User: The target is a ribosomally synthesized peptide with a nif11-like leader, from Rhizobiaceae.

Target sequence: MADVNDWLDDLIQEIINSPGFHENKAEFRDQAKILIVSGEAQGFTVAQIKEACGGDVERYLLDQQNAMTDVELQRKIDEDP

Starting minibinder: KNLTDPQIKALLIKALKFLVEIFIEKGVTGETLRLALDLYKAFAKILENSKSKELHRMLQRFNNARMAAAKGEISEKELIEALRKIIEEGEAN

Predicted structure:
């Protein structure tokens, strides 16, 4: 059986798609719902999914999106003279 | 543990209900359609190991409705009604 962390790493690139910097984790409530039910379909428990996200799925998604936004911003700066 | 077909069906119905609520609240947008695609992919992968014709039909109908909405071929109301029908028929069986 695949590890919940490997599953999460594969899925996160599909789920986070809200460009920009965000301060409110509630903006990721819908993505969190979809992530949780998708993990349940893979046979993971809600507890396993939450633990893989550091205890708070919405917070995890917020942090992942802002980290990706940072990477994307730096890439654009490097590309523009 | 492996999930049984009835357990997968219950989860699919739960997920479709979430999508209906999301579409009602936020509308059909690139972002909400992406959530629908992600859900489709997750269940499509699970159903590779299922011979349930009912589950495959439910998933096919969901994906057909999602694609039609993404192409602008059906309205938001038509997408929501298509999903509600899949949910109702799944619950009746």

All structures and binding effects here are inferred by computation rather than observed. What does the binder edit L35Q do in the first round?

Model: The modelled interface deteriorates. L35, in the binder's second helix, rests against target Q31 and I34, and with glutamine there the binder can no longer be placed reliably. A polar amide is probably a poor substitute for leucine beside the target's hydrophobic I34. The starting design remains the running best.

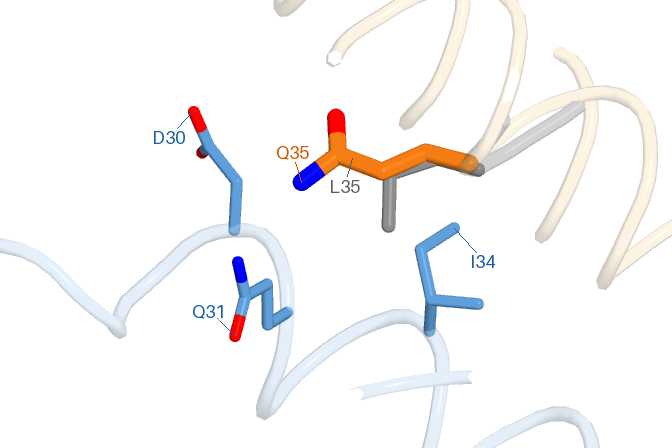
L35Q beside target D30, Q31 and I34, with the old side chain in gray, the new one in orange and target residues in blue. In every panel, a dashed line is a polar contact in that particular model; some don't hold up in repeat predictions, and the text doesn't count them.

User: What about F18Y?

Model: The modelled interface is essentially unchanged, so the edit is not kept. Either ring, projecting from the first helix, lies against target K33 and V37. Elsewhere, binder A42 gains a backbone hydrogen bond to target Q42, while binder L11 and I46 lose touch with target A41, and binder K14 with target V37.

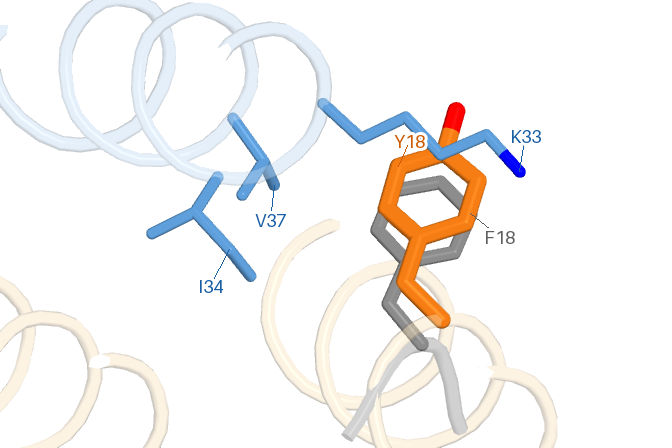
F18Y with target K33, I34 and V37.

User: How does L11A fare?

Model: It makes the modelled interface deteriorate, and leucine stays. Binder L11 reaches from the first helix to target E40 and A41, whereas the alanine variant has no dependable predicted arrangement. A methyl group is probably too short to cover that patch.

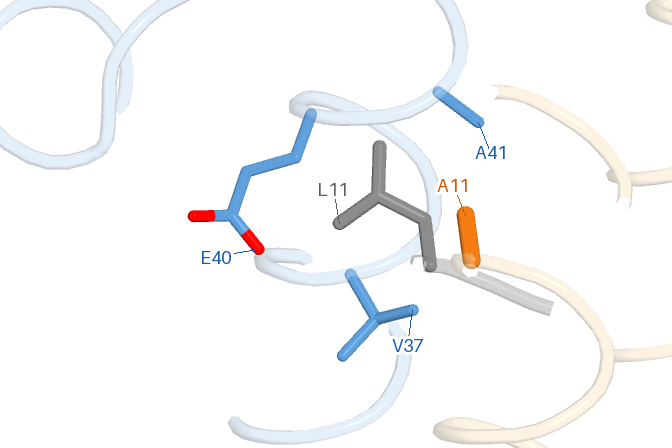
L11A with target V37, E40 and A41.

User: And F43V?

Model: Again the modelled interface deteriorates. Binder F43, in the second helix, sits against target A41, and with valine the docking becomes uncertain. Valine is still hydrophobic, but it may lack the reach and breadth to meet such a small partner. F43 is retained.

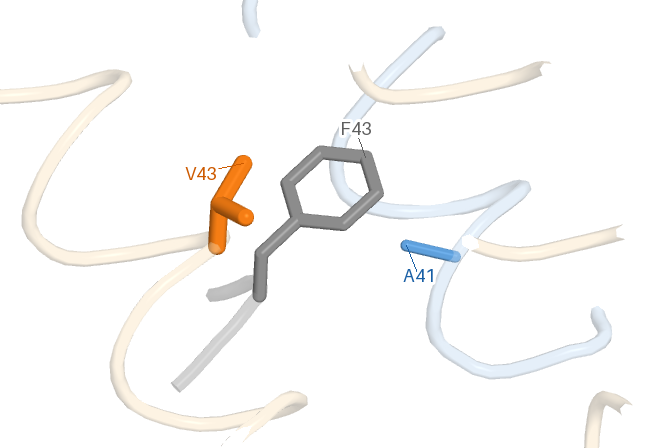
F43V with target A41.

User: What happens with K53P?

Model: The modelled interface holds steady, and the running best stays as it is. This position is in the binder's third helix, where neither residue makes lasting contact with the target. Proline can disrupt a helix, but no cost is apparent here.

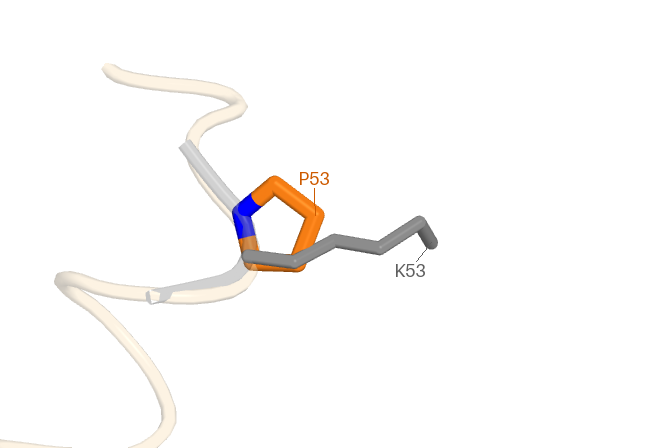
K53P, with no target residue near enough to draw.

User: What does L19Y do?

Model: The modelled interface deteriorates, so the edit is dropped. Binder L19, in the first helix, touches target I34, and the tyrosine variant has no clear placement. Its larger ring and polar hydroxyl may not fit where leucine does.

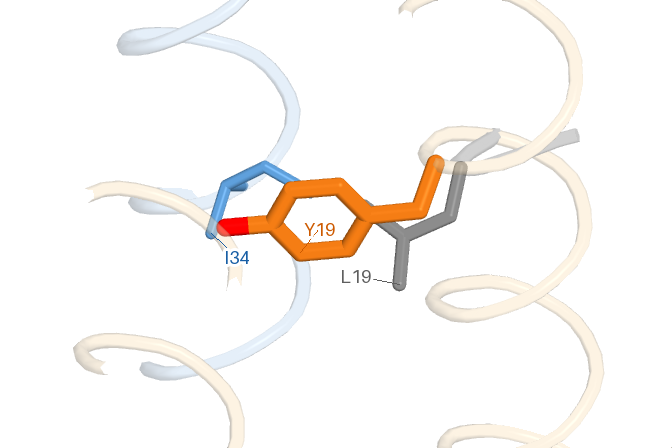
L19Y with target I34.

User: How about I46A?

Model: The modelled interface improves greatly, and this becomes the running best. Binder I46, in the second helix, meets target A41 and Q42, while alanine touches only A41. Binder A42 gains a backbone hydrogen bond to target Q42, and binder L11 loses contact with target A41. Removing bulk plausibly lets the helix settle more comfortably. The hydrogen bond is unlikely to be the whole explanation, since it also appears with F18Y without benefit.

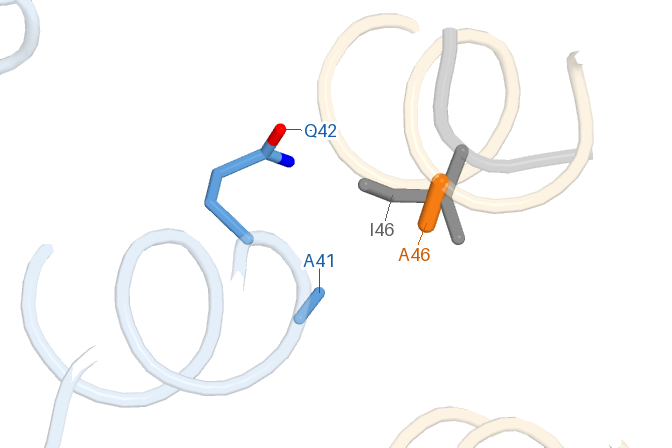
I46A with target A41 and Q42.

User: What comes of K1S?

Model: With this edit the modelled interface improves, so S1 joins A46 in the running best. Lysine, in the binder's opening loop, leans on target G43, whereas serine only grazes target A41, Q42 and G43. These contacts do not explain the gain, though a long, charged side chain may be awkward to accommodate there.

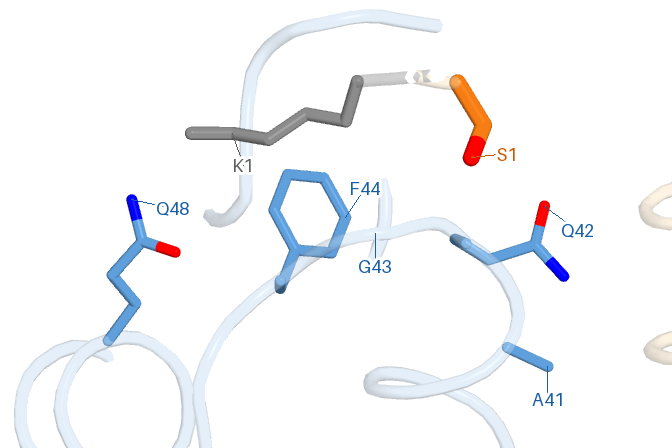
K1S with target A41, Q42, G43, F44 and Q48.

User: What if F18Y and L39V come together?

Model: The modelled interface improves, and both are carried forward. Binder Y18 keeps the contacts with target K33 and V37, and V39, in the second helix, meets target I34 as leucine does. Binder K14 also gains contact with target V37. F18Y alone is neutral in the starting design, which hints that the smaller residue at position 39 matters. But the background now differs and L39V is not tested alone, so the credit belongs to the pair.

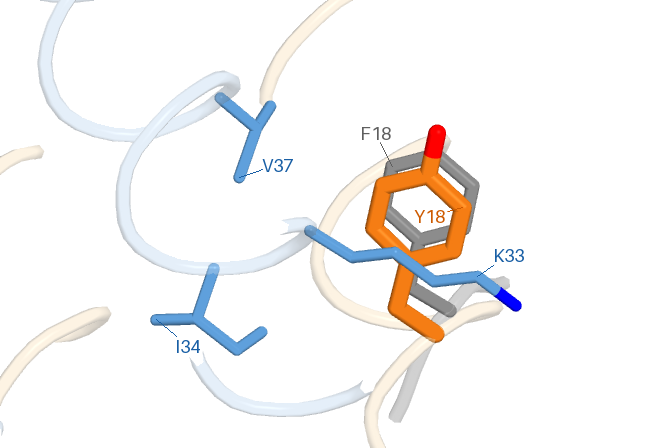
F18Y with target K33, I34 and V37.

User: What is the effect of I22H?

Model: The modelled interface deteriorates sharply, and I22 stays. This first-helix isoleucine lies against target D30 and I34. Histidine hydrogen-bonds to target D30 and touches target Q31, but leaves I34. The salt bridges from binder K14 to target E40 and from binder K26 to target D30 disappear, as does binder L3's contact with target G43.

New contacts from binder L11, L19 and E31 to target V37, I34 and N17, respectively, do not compensate. The polar ring seems to shift the whole fit, at a cost greater than its hydrogen bond repays.

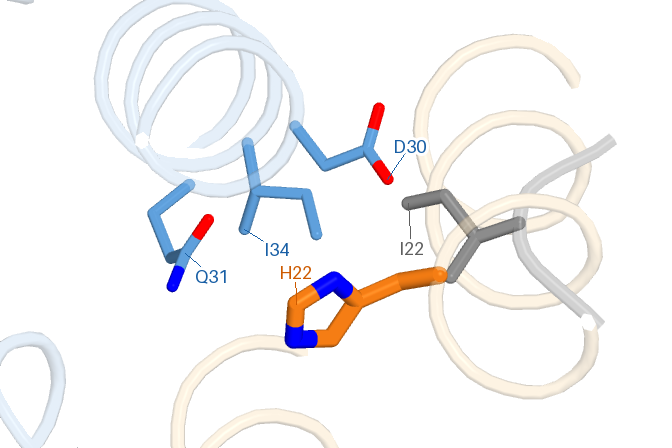
I22H with target D30, Q31 and I34.

User: And L11M combined with K14L?

Model: This round brings a large deterioration in the modelled interface, and neither first-helix edit is kept. Binder M11 still touches target E40, but L14 cannot form lysine's salt bridge to that glutamate and only brushes target V37. Losing the charge pair is a plausible cause, although the two edits cannot be separated.

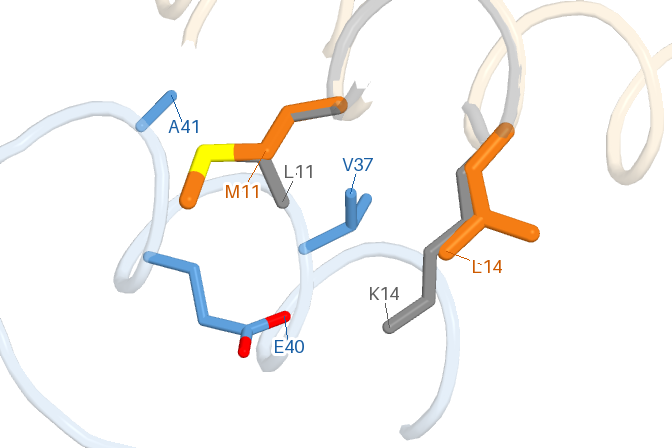
L11M and K14L with target V37, E40 and A41.

User: How does E31S turn out?

Model: It leaves the modelled interface about level and is not adopted. Binder E31, in the second helix, hydrogen-bonds to target S18 and Q31, while serine has no persistent partner. Those bonds appear to add little, perhaps because water can satisfy the same groups.

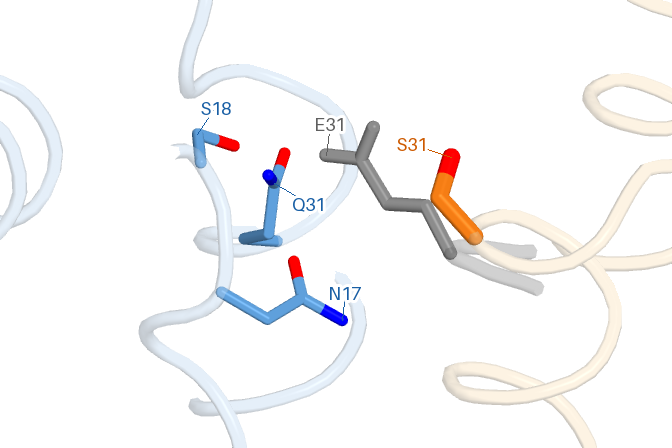
E31S with target N17, S18 and Q31.

User: What about F43Y?

Model: The modelled interface deteriorates, so F43 stays. Tyrosine keeps the contact with target A41 and adds a hydrogen bond to the backbone of target V37, while binder E31 loses its bond to target S18. Accommodating the hydroxyl may cost more than the new bond returns. Together with F43V, this suggests that the position needs both size and nonpolar character.

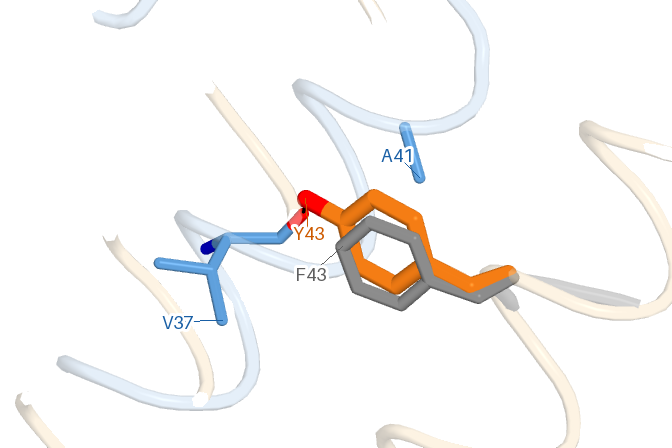
F43Y with target V37 and A41.

User: What does Y18I change?

Model: The modelled interface is much the same, and the running best keeps Y18. Isoleucine covers target K33 and V37 as both aromatic residues do, so hydrophobic surface seems to be enough here, with or without a ring.

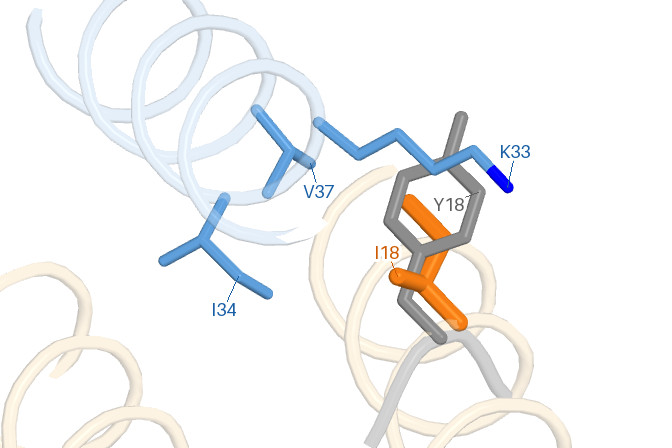
Y18I with target K33, I34 and V37.

User: And L11K?

Model: Here the modelled interface deteriorates, and the edit is set aside. Lysine preserves leucine's contact with target E40 and adds a salt bridge to it, while binder E31 loses its hydrogen bond to target S18. Considered alongside L11A, this suggests that leucine's nonpolar bulk is worth more than an extra charge pair.

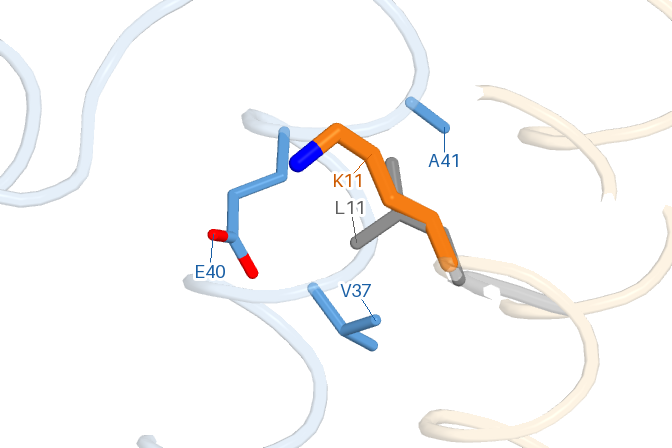
L11K with target V37, E40 and A41.

User: How does D38I fare?

Model: The modelled interface improves, giving a new running best. Binder D38, in the second helix, holds a negative charge close to the negative target E14. Isoleucine removes that charge and nestles against target E14, I15 and I34. Binder L19 and R34 pick up contacts with target I34 and N17, respectively, while binder E31 gives up its hydrogen bonds to target S18 and Q31. Relief of repulsion and added hydrophobic contact probably both help.

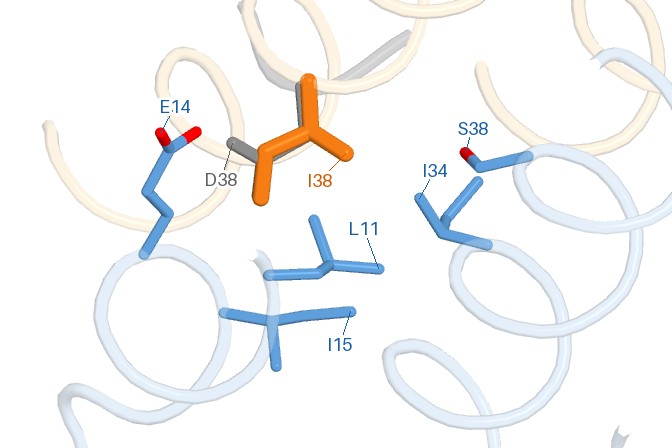
D38I with target L11, E14, I15, I34 and S38.

User: What happens with E31Q and V39I together?

Model: There is no appreciable change in the modelled interface, so neither is carried forward. Binder E31 only skims target N17, whereas glutamine hydrogen-bonds to its backbone. Binder I39 meets target I34 just as valine does. Meanwhile, binder L19 loses contact with target I34, and binder L35 with target Q31, so gains and losses may cancel.

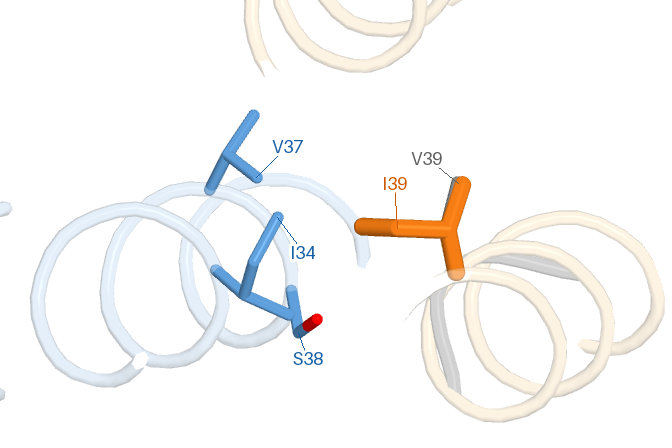
V39I with target I34, V37 and S38.

User: Which design is best overall?

Model: It is the one carrying K1S, F18Y, D38I, L39V and I46A. Its modelled interface improves greatly on the starting design's and is predicted with confidence.

Final sequence: SNLTDPQIKALLIKALKYLVEIFIEKGVTGETLRLALIVYKAFAKALENSKSKELHRMLQRFNNARMAAAKGEISEKELIEALRKIIEEGEAN

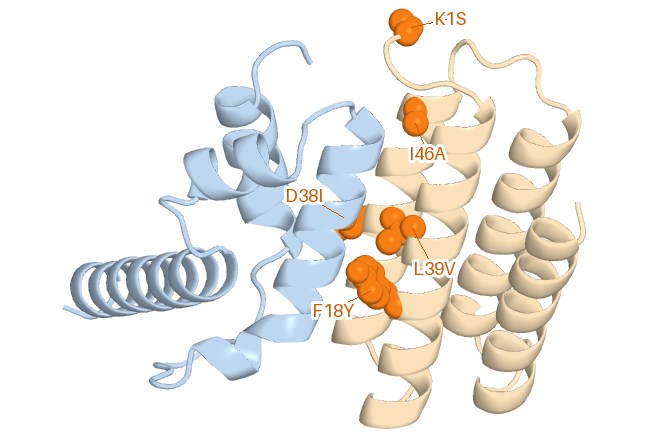
The whole final complex, with the target in pale blue, the binder in pale orange and side chains that differ from the start as orange spheres.

User: What does this target want from a binder?

Model: The predictions favor a nonpolar face, spread over two binder helices, along target I34, V37 and A41. Binder L19, I22, L35, I38 and V39 gather around target I34, with I38 also reaching target E14 and I15. Binder A15 and Y18 cover target V37, and position 18 accepts phenylalanine, tyrosine or isoleucine. Near target E40 and A41, the preferred binder residues are leucine at 11 and phenylalanine at 43, with small side chains at 46 and 1.

Around this face, the favored design pairs binder K14, K26 and K41 with target E40, D30 and E14, respectively, although no single edit tests these lysines in isolation.

On the binder, the predictions argue against an acid at 38, bulk at 46, tyrosine at 19, shrinking 11 or 43, and polar replacements at 11, 22, 35 or 43. They favor well-fitted hydrophobic side chains at these sites, even where a polar one offers a new hydrogen bond or salt bridge.